Interviewer: A tyrosine on one of the target's helices sits amid the site this nanobody faces. The target is a DUF7661 domain-containing protein from Gammaproteobacteria: MIRVNVFGRSMSVRRVGEEWQLFNESQTGMRSRVYEVVIPPELAEDQLLSYLDDIYHEQASAQHPEVRLESK

The starting nanobody is: QLQLVESGGGLVQPGGSLRLSCEASGFTFKKPPVYWYRQAPGKQRELVAFIIKSGKAIYADSVKGRFTISRDNAKNTVYLQMNSLRPEDTAIYYCVTQYEKNGLAHAYWGKGTPVTVSS

Predicted structure:
């Protein structure tokens, strides 16, 4: 499970078999699966941050200029 | 408003080459990833290649070494150079992009360009 900050939005990604799964993380600890974003199985783990940055780039701001790793 | 138009498909002999083009209007290719998918008759569509903003290209195993995806930002166009074509490459090839807008991430598909590899 890789926790990421997507321009201020808390998300997580996990590898299950040959699938990447993307989740929204809520402040209450509830997790919901994001199905509408396709993450190709051929994408390497070290490319996840840049991939999500590309998908969500319209959310970039001065306060959140890039996608970055989060710790929990 | 967003449109993707593929071109360059056709009939080609085994071992031949084609270059597919995908031209975008209504947005620029600078930011979102761009994908080539294909669908053969009676089969599920499959990813062929994609290119991300950094210029990194990723390929399905079945086409590695034969196909090259590239981007020309000045022309707002993505290319798929297909070499050493085989009959199994016969399919309709689709240009696709995906990005989030107004809280929703959507995939946007072109209409497809048919490729037939046959003697």
């Amino acid at each position: 499970m890789i926790r990421v900050n997507v321009f201020g939005r808390s998300m997580s990604v996990r590898r299950v078999g040959e699938e990447w799964q993307l989740f929204n993380e809520s402040q209450t600890g509830m997790r919901s699966r994001v199905y509408e974003v396709v993450i190709p199985p051929e994408l390497a783990e070290d490319q996840l941050l840049s991939y999500l940055d590309d998908i969500y780039h319209e959310q970039a701001s001065a306060q959140h200029p890039e996608v970055r790793l989060e710790s929990k | 408003q967003l449109q993707l138009v593929e071109s360059g498909g056709g009939l080609v002999q085994p071992g031949g080459s084609l270059r597919l083009s995908c031209e975008a209007s209504g947005f620029t290719f600078k930011k979102p990833p761009v994908y080539w998918y294909r669908q053969a008759p009676g089969k599920q569509r499959e990813l062929v290649a994609f290119i991300i903003k950094s210029g990194k290209a990723i390929y399905a195993d079945s086409v590695k070494g034969r196909f090259t995806i590239s981007r020309d930002n000045a022309k707002n166009t993505v290319y798929l150079q297909m070499n050493s074509l085989r009959p199994e490459d016969t399919a309709i090839y689709y240009c696709v992009t995906q990005y989030e807008k107004n809280g929703l991430a959507h995939a946007y598909w072109g209409k497809g360009t048919p490729v037939t590899v046959s003697s």

How do they meet?

Designer: That tyrosine is Tyr51, numbering sequentially along each chain rather than by an antibody scheme. The binder's Pro33 rests against it, and its Tyr35 and Gln98 hydrogen-bond to it. All structures and binding outcomes here are computed, not measured.

Interviewer: Before I order K31Q/P32N/P33Y, does it hurt binding?

Designer: Yes, predicted binding suffers. In the starting CDR1, Lys31 lies against target His57, Pro32 grazes target Asp54, and Pro33 covers target Tyr51, Asp54 and Ile55. The mutant has no reliably modelled placement, so contacts cannot assign blame. The starting design remains our template, the best so far.

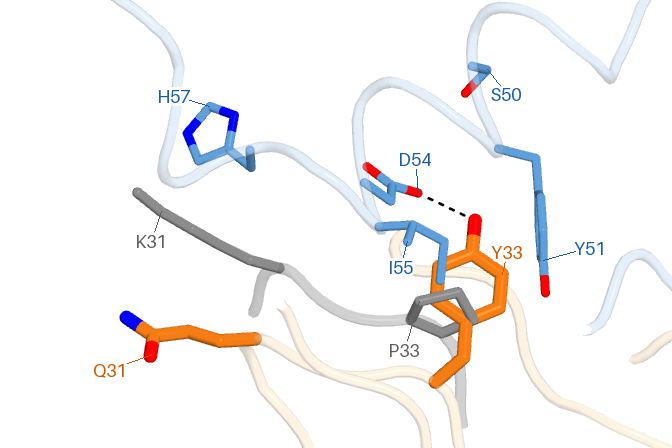
P33Y and K31Q near target Tyr51, Asp54, Ile55 and His57, with old side chains gray, new ones orange and target residues blue. Only one of the repeated predictions is pictured each time, with dashes for its possible hydrogen bonds; the discussion ignores those that don't recur across predictions.

Interviewer: Does A105I improve affinity?

Designer: Yes, predicted affinity improves. Ala105 in CDR3 reaches only target Glu36, while isoleucine also meets target Val37 and Tyr56. The larger hydrocarbon probably covers nonpolar surface that alanine leaves open. This mutant becomes the template.

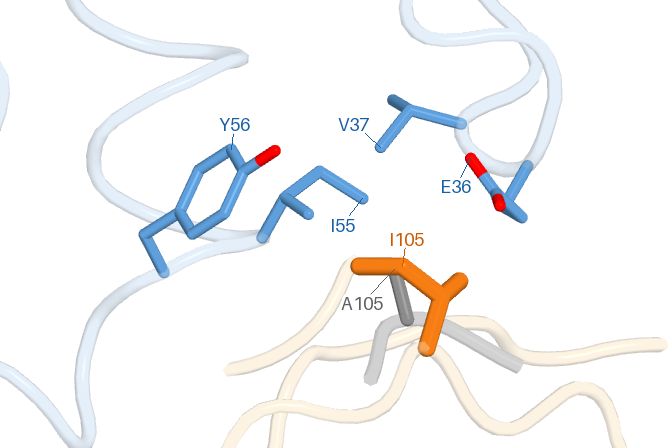
A105I beside target Glu36, Val37, Ile55 and Tyr56.

Interviewer: Verdict on K56S?

Designer: Neutral, as modelled. Lys56 in CDR2 leans on target Gln47, which serine hardly reaches, and binder Gln98 loses touch with target Val37. Neither contact seems to matter much. The template keeps lysine.

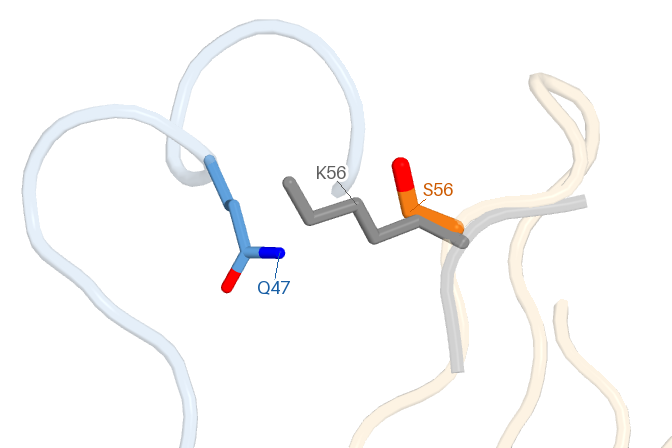
K56S beside target Gln47.

Interviewer: True or false: relative to the template, E100M would favor binding.

Designer: True, by prediction. Both residues at this CDR3 position lie against target Tyr56 and Gln59 and share a backbone hydrogen bond with target Ile55. Methionine gives up a hydrogen bond to Gln59, while binder Gly103 gains a backbone one with target Glu58. Shedding a negative charge near an acidic helix may explain the benefit. Met100 carries forward.

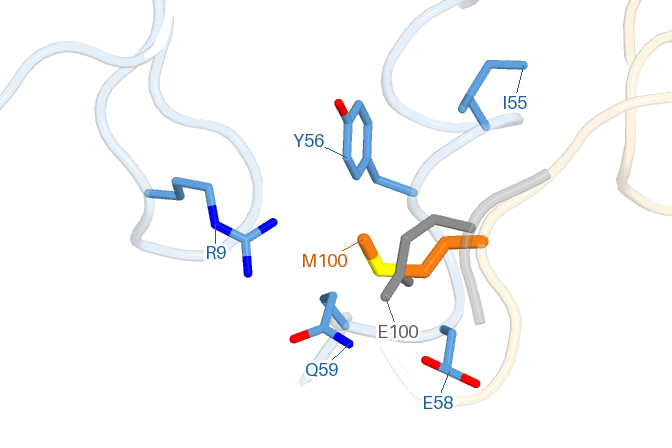
E100M among target Ile55, Tyr56, Glu58 and Gln59.

Interviewer: Before K31R goes on the order sheet, does it hurt?

Designer: No, it is predicted to help. Lys31 in CDR1 simply rests on target His57. Arginine keeps that contact, hydrogen-bonds to the histidine, and forms salt bridges with target Asp53 and Asp54. Its broad, charged tip apparently suits this cluster, although binder Pro33 loses packing against Asp54, as do binder Tyr35 and Phe50 against target Tyr51. Arg31 joins the template.

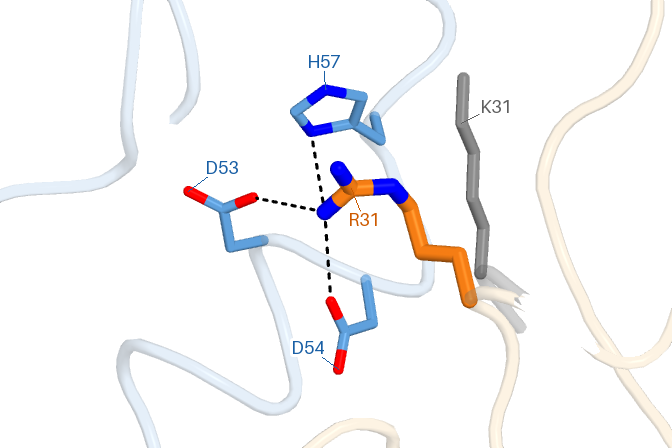
K31R beside target Asp53, Asp54 and His57.

Interviewer: Does affinity improve with I52L/K101R/N102R?

Designer: No, computed affinity is steady. In CDR2, Leu52 settles against target Tyr51, which isoleucine only skims. In CDR3, position 101 still just brushes target Glu58, and 102 keeps its backbone hydrogen bond there, with neither arginine forming a salt bridge. The template stays.

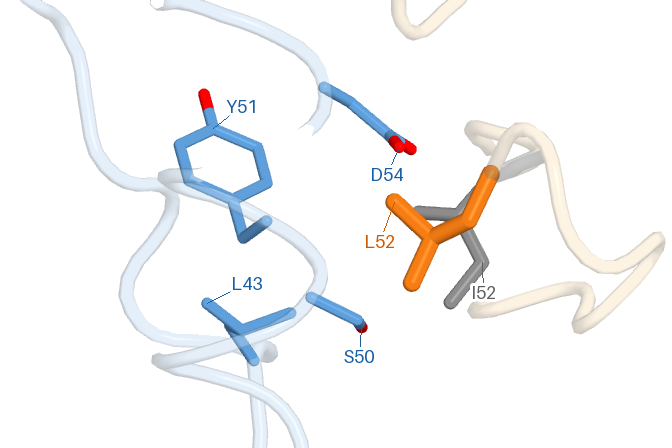
I52L near target Leu43, Ser50, Tyr51 and Asp54.

Interviewer: Your verdict on K53Y?

Designer: Neutral in the prediction. Lys53 in CDR2 lies against target Asp54, whereas tyrosine makes a backbone hydrogen bond to it. The ring finds no evident partner, and the template is unchanged.

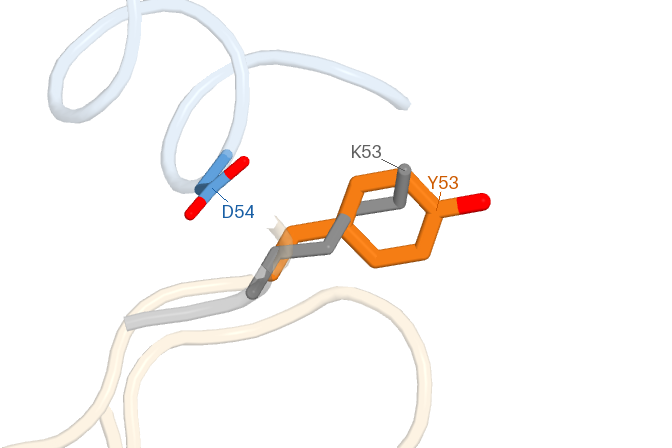
K53Y beside target Asp54.

Interviewer: True or false: Q98Y would favor binding.

Designer: False; predicted binding is far worse. Gln98 in CDR3 hydrogen-bonds to both target Tyr51 and the backbone of target Val38. Tyrosine keeps the Val38 bond but loses the one to Tyr51, and binder Pro33 and Tyr35 come away from target Ile55 and Pro40, respectively. The ring is probably too bulky to bridge the same gap. Glutamine stays.

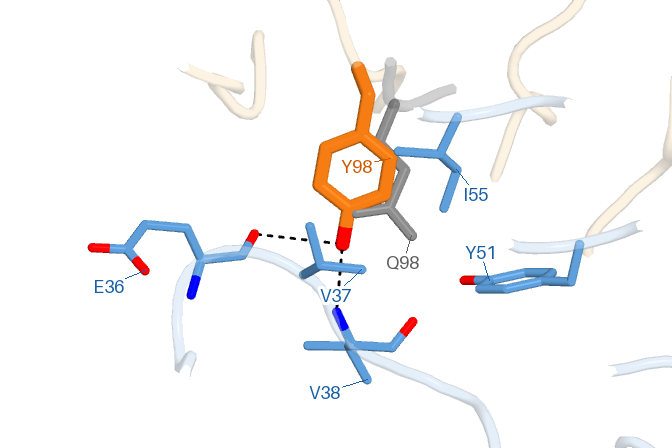
Q98Y among target Val37, Val38, Tyr51 and Ile55.

Interviewer: Before I order I105T, does it hurt binding?

Designer: Yes, modelled binding suffers. Threonine still meets target Val37 and Tyr56 but loses Glu36. Since alanine also trails isoleucine, this spot seems to reward a larger nonpolar side chain. The template keeps Ile105.

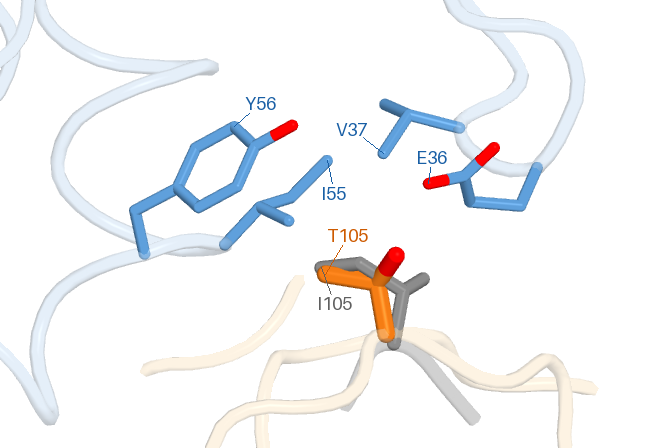
I105T beside target Glu36, Val37, Ile55 and Tyr56.

Interviewer: Does I52L/K53Y/A107F improve affinity?

Designer: Yes, predicted affinity rises. Leu52 again meets target Tyr51, and Tyr53 makes its backbone bond to target Asp54. In CDR3, Phe107 reaches target Val38, where alanine has no lasting contact. That hydrophobic addition is a plausible cause, since the other swaps appear in neutral mutants, but A107F is never tested alone. All three enter the template.

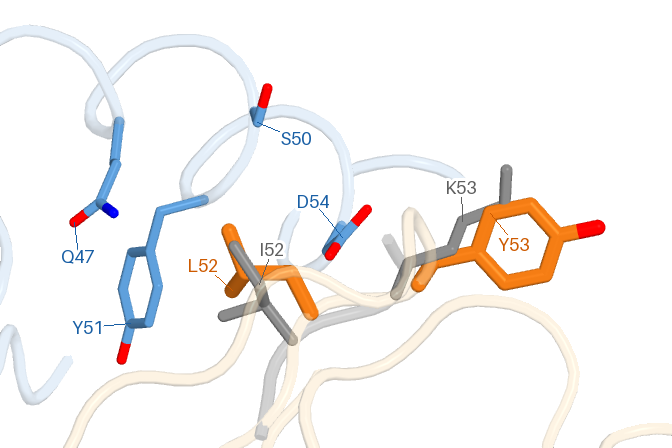
I52L and K53Y near target Gln47, Ser50, Tyr51 and Asp54.

Interviewer: Verdict on L52D?

Designer: Strongly detrimental, as computed. Leucine's contact with target Tyr51 gives way to a negative charge near target Asp54. Binder Pro33 also loses Tyr51, and binder Phe50 loses target Pro40. Repulsion and lost nonpolar cover likely both contribute. Leucine stays.

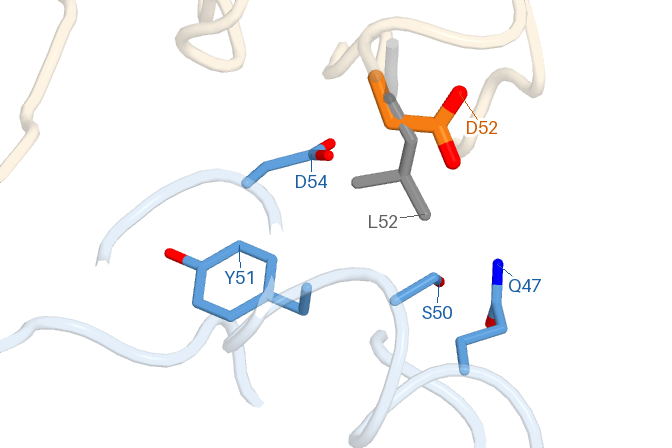
L52D near target Gln47, Ser50, Tyr51 and Asp54.

Interviewer: True or false: P32I/S54D/Y99V would favor binding over the template.

Designer: False; it is expected to disfavor binding. Position 32 in CDR1 only grazes target Asp54 before and after, as 99 in CDR3 does target Asp54 and Ile55. The new CDR2 aspartate brushes target Ser50, where serine has no steady partner. Elsewhere, binder Arg31 loses its hydrogen bond to target His57, and binder Pro33 slips off target Tyr51. The harm may be indirect, and no single swap can be blamed. None is kept.

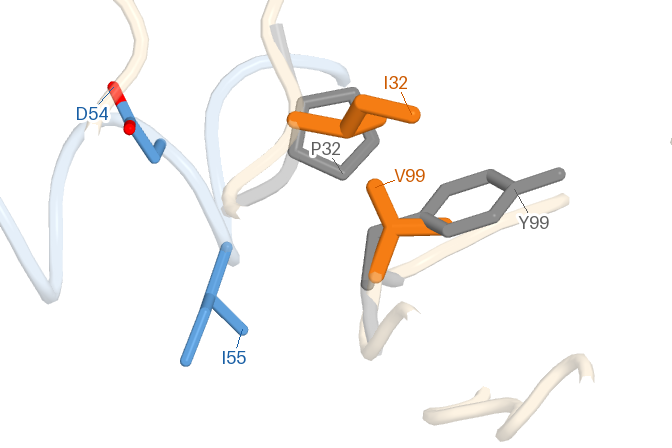
Y99V and P32I near target Asp54 and Ile55.

Interviewer: Before N102S goes on order, does it hurt?

Designer: No, it is predicted to be essentially neutral. The hydrogen bond from this CDR3 position to target Glu58 survives, presumably because it runs through backbone. The template keeps asparagine.

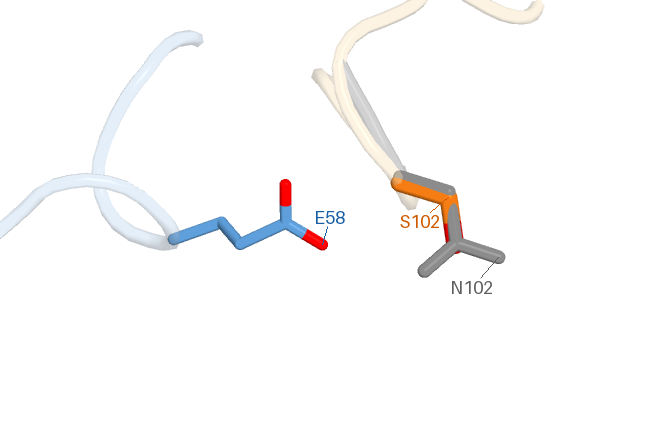
N102S beside target Glu58.

Interviewer: Does Y53H raise affinity?

Designer: No, modelled affinity holds steady. Histidine makes the same backbone bond to target Asp54. With lysine also comparable, the side chain here appears to matter little. Tyrosine stays.

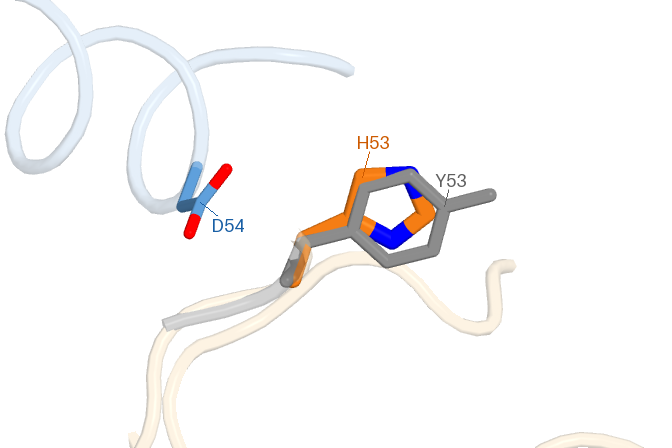
Y53H beside target Asp54.

Interviewer: Verdict on L52W?

Designer: Detrimental by a large predicted margin. Tryptophan meets target Leu43, Gln47 and Ser50, even hydrogen-bonding to the serine, but it abandons target Tyr51, and binder Arg31 loses packing against target Asp54. The added contacts apparently cannot offset an oversized ring. The template retains Leu52.

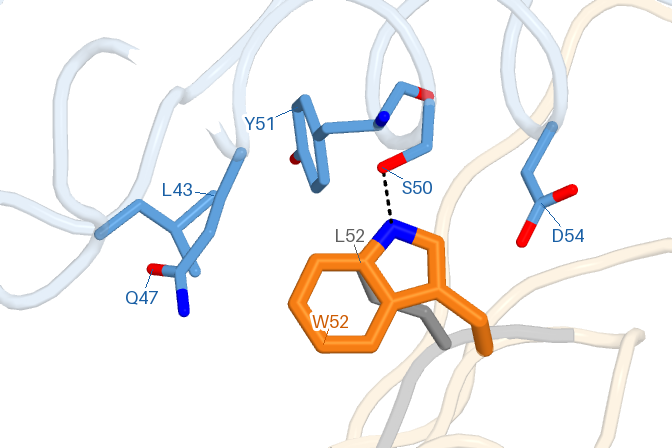
L52W among target Leu43, Gln47, Ser50, Tyr51 and Asp54.

Interviewer: True or false: F50I would favor binding.

Designer: False; predicted binding weakens. Phe50 in CDR2 spans target Pro40, Leu43 and Tyr51, while isoleucine reaches only Pro40. Binder Leu52 loses Tyr51 too, suggesting that the ring also supports its neighbor. Phenylalanine stays.

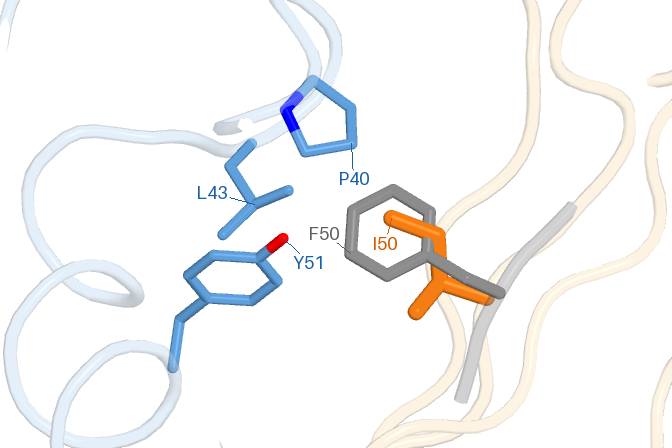
F50I beside target Pro40, Leu43 and Tyr51.

Interviewer: Which design is best overall?

Designer: The template carrying K31R/I52L/K53Y/E100M/A105I/A107F. Its interface is confidently modelled, and its predicted binding is far better than the start's. The sequence is: QLQLVESGGGLVQPGGSLRLSCEASGFTFKRPPVYWYRQAPGKQRELVAFILYSGKAIYADSVKGRFTISRDNAKNTVYLQMNSLRPEDTAIYYCVTQYMKNGLIHFYWGKGTPVTVSS

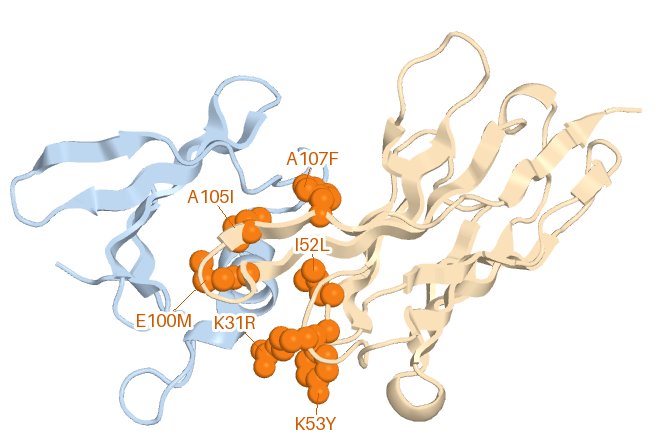
The final complex, with the target pale blue, the binder pale orange and side chains that differ from the start as orange spheres.

Interviewer: So what does this target want from a binder?

Designer: The predictions favor a close fit around target Tyr51, with the binder offering a hydrogen-bonding glutamine at 98, an aromatic ring at 50 and a medium aliphatic residue at 52, alongside Pro33 and Tyr35. They favor arginine at 31, facing target Asp53, Asp54 and His57. In CDR3 they favor nonpolar side chains: methionine at 100, isoleucine at 105 and possibly phenylalanine at 107. Binder positions 53, 56 and 102 tolerate the swaps tried. The predictions argue against an acid or a bulky ring at 52, tyrosine at 98, a smaller side chain at 50, and a smaller or more polar one at 105.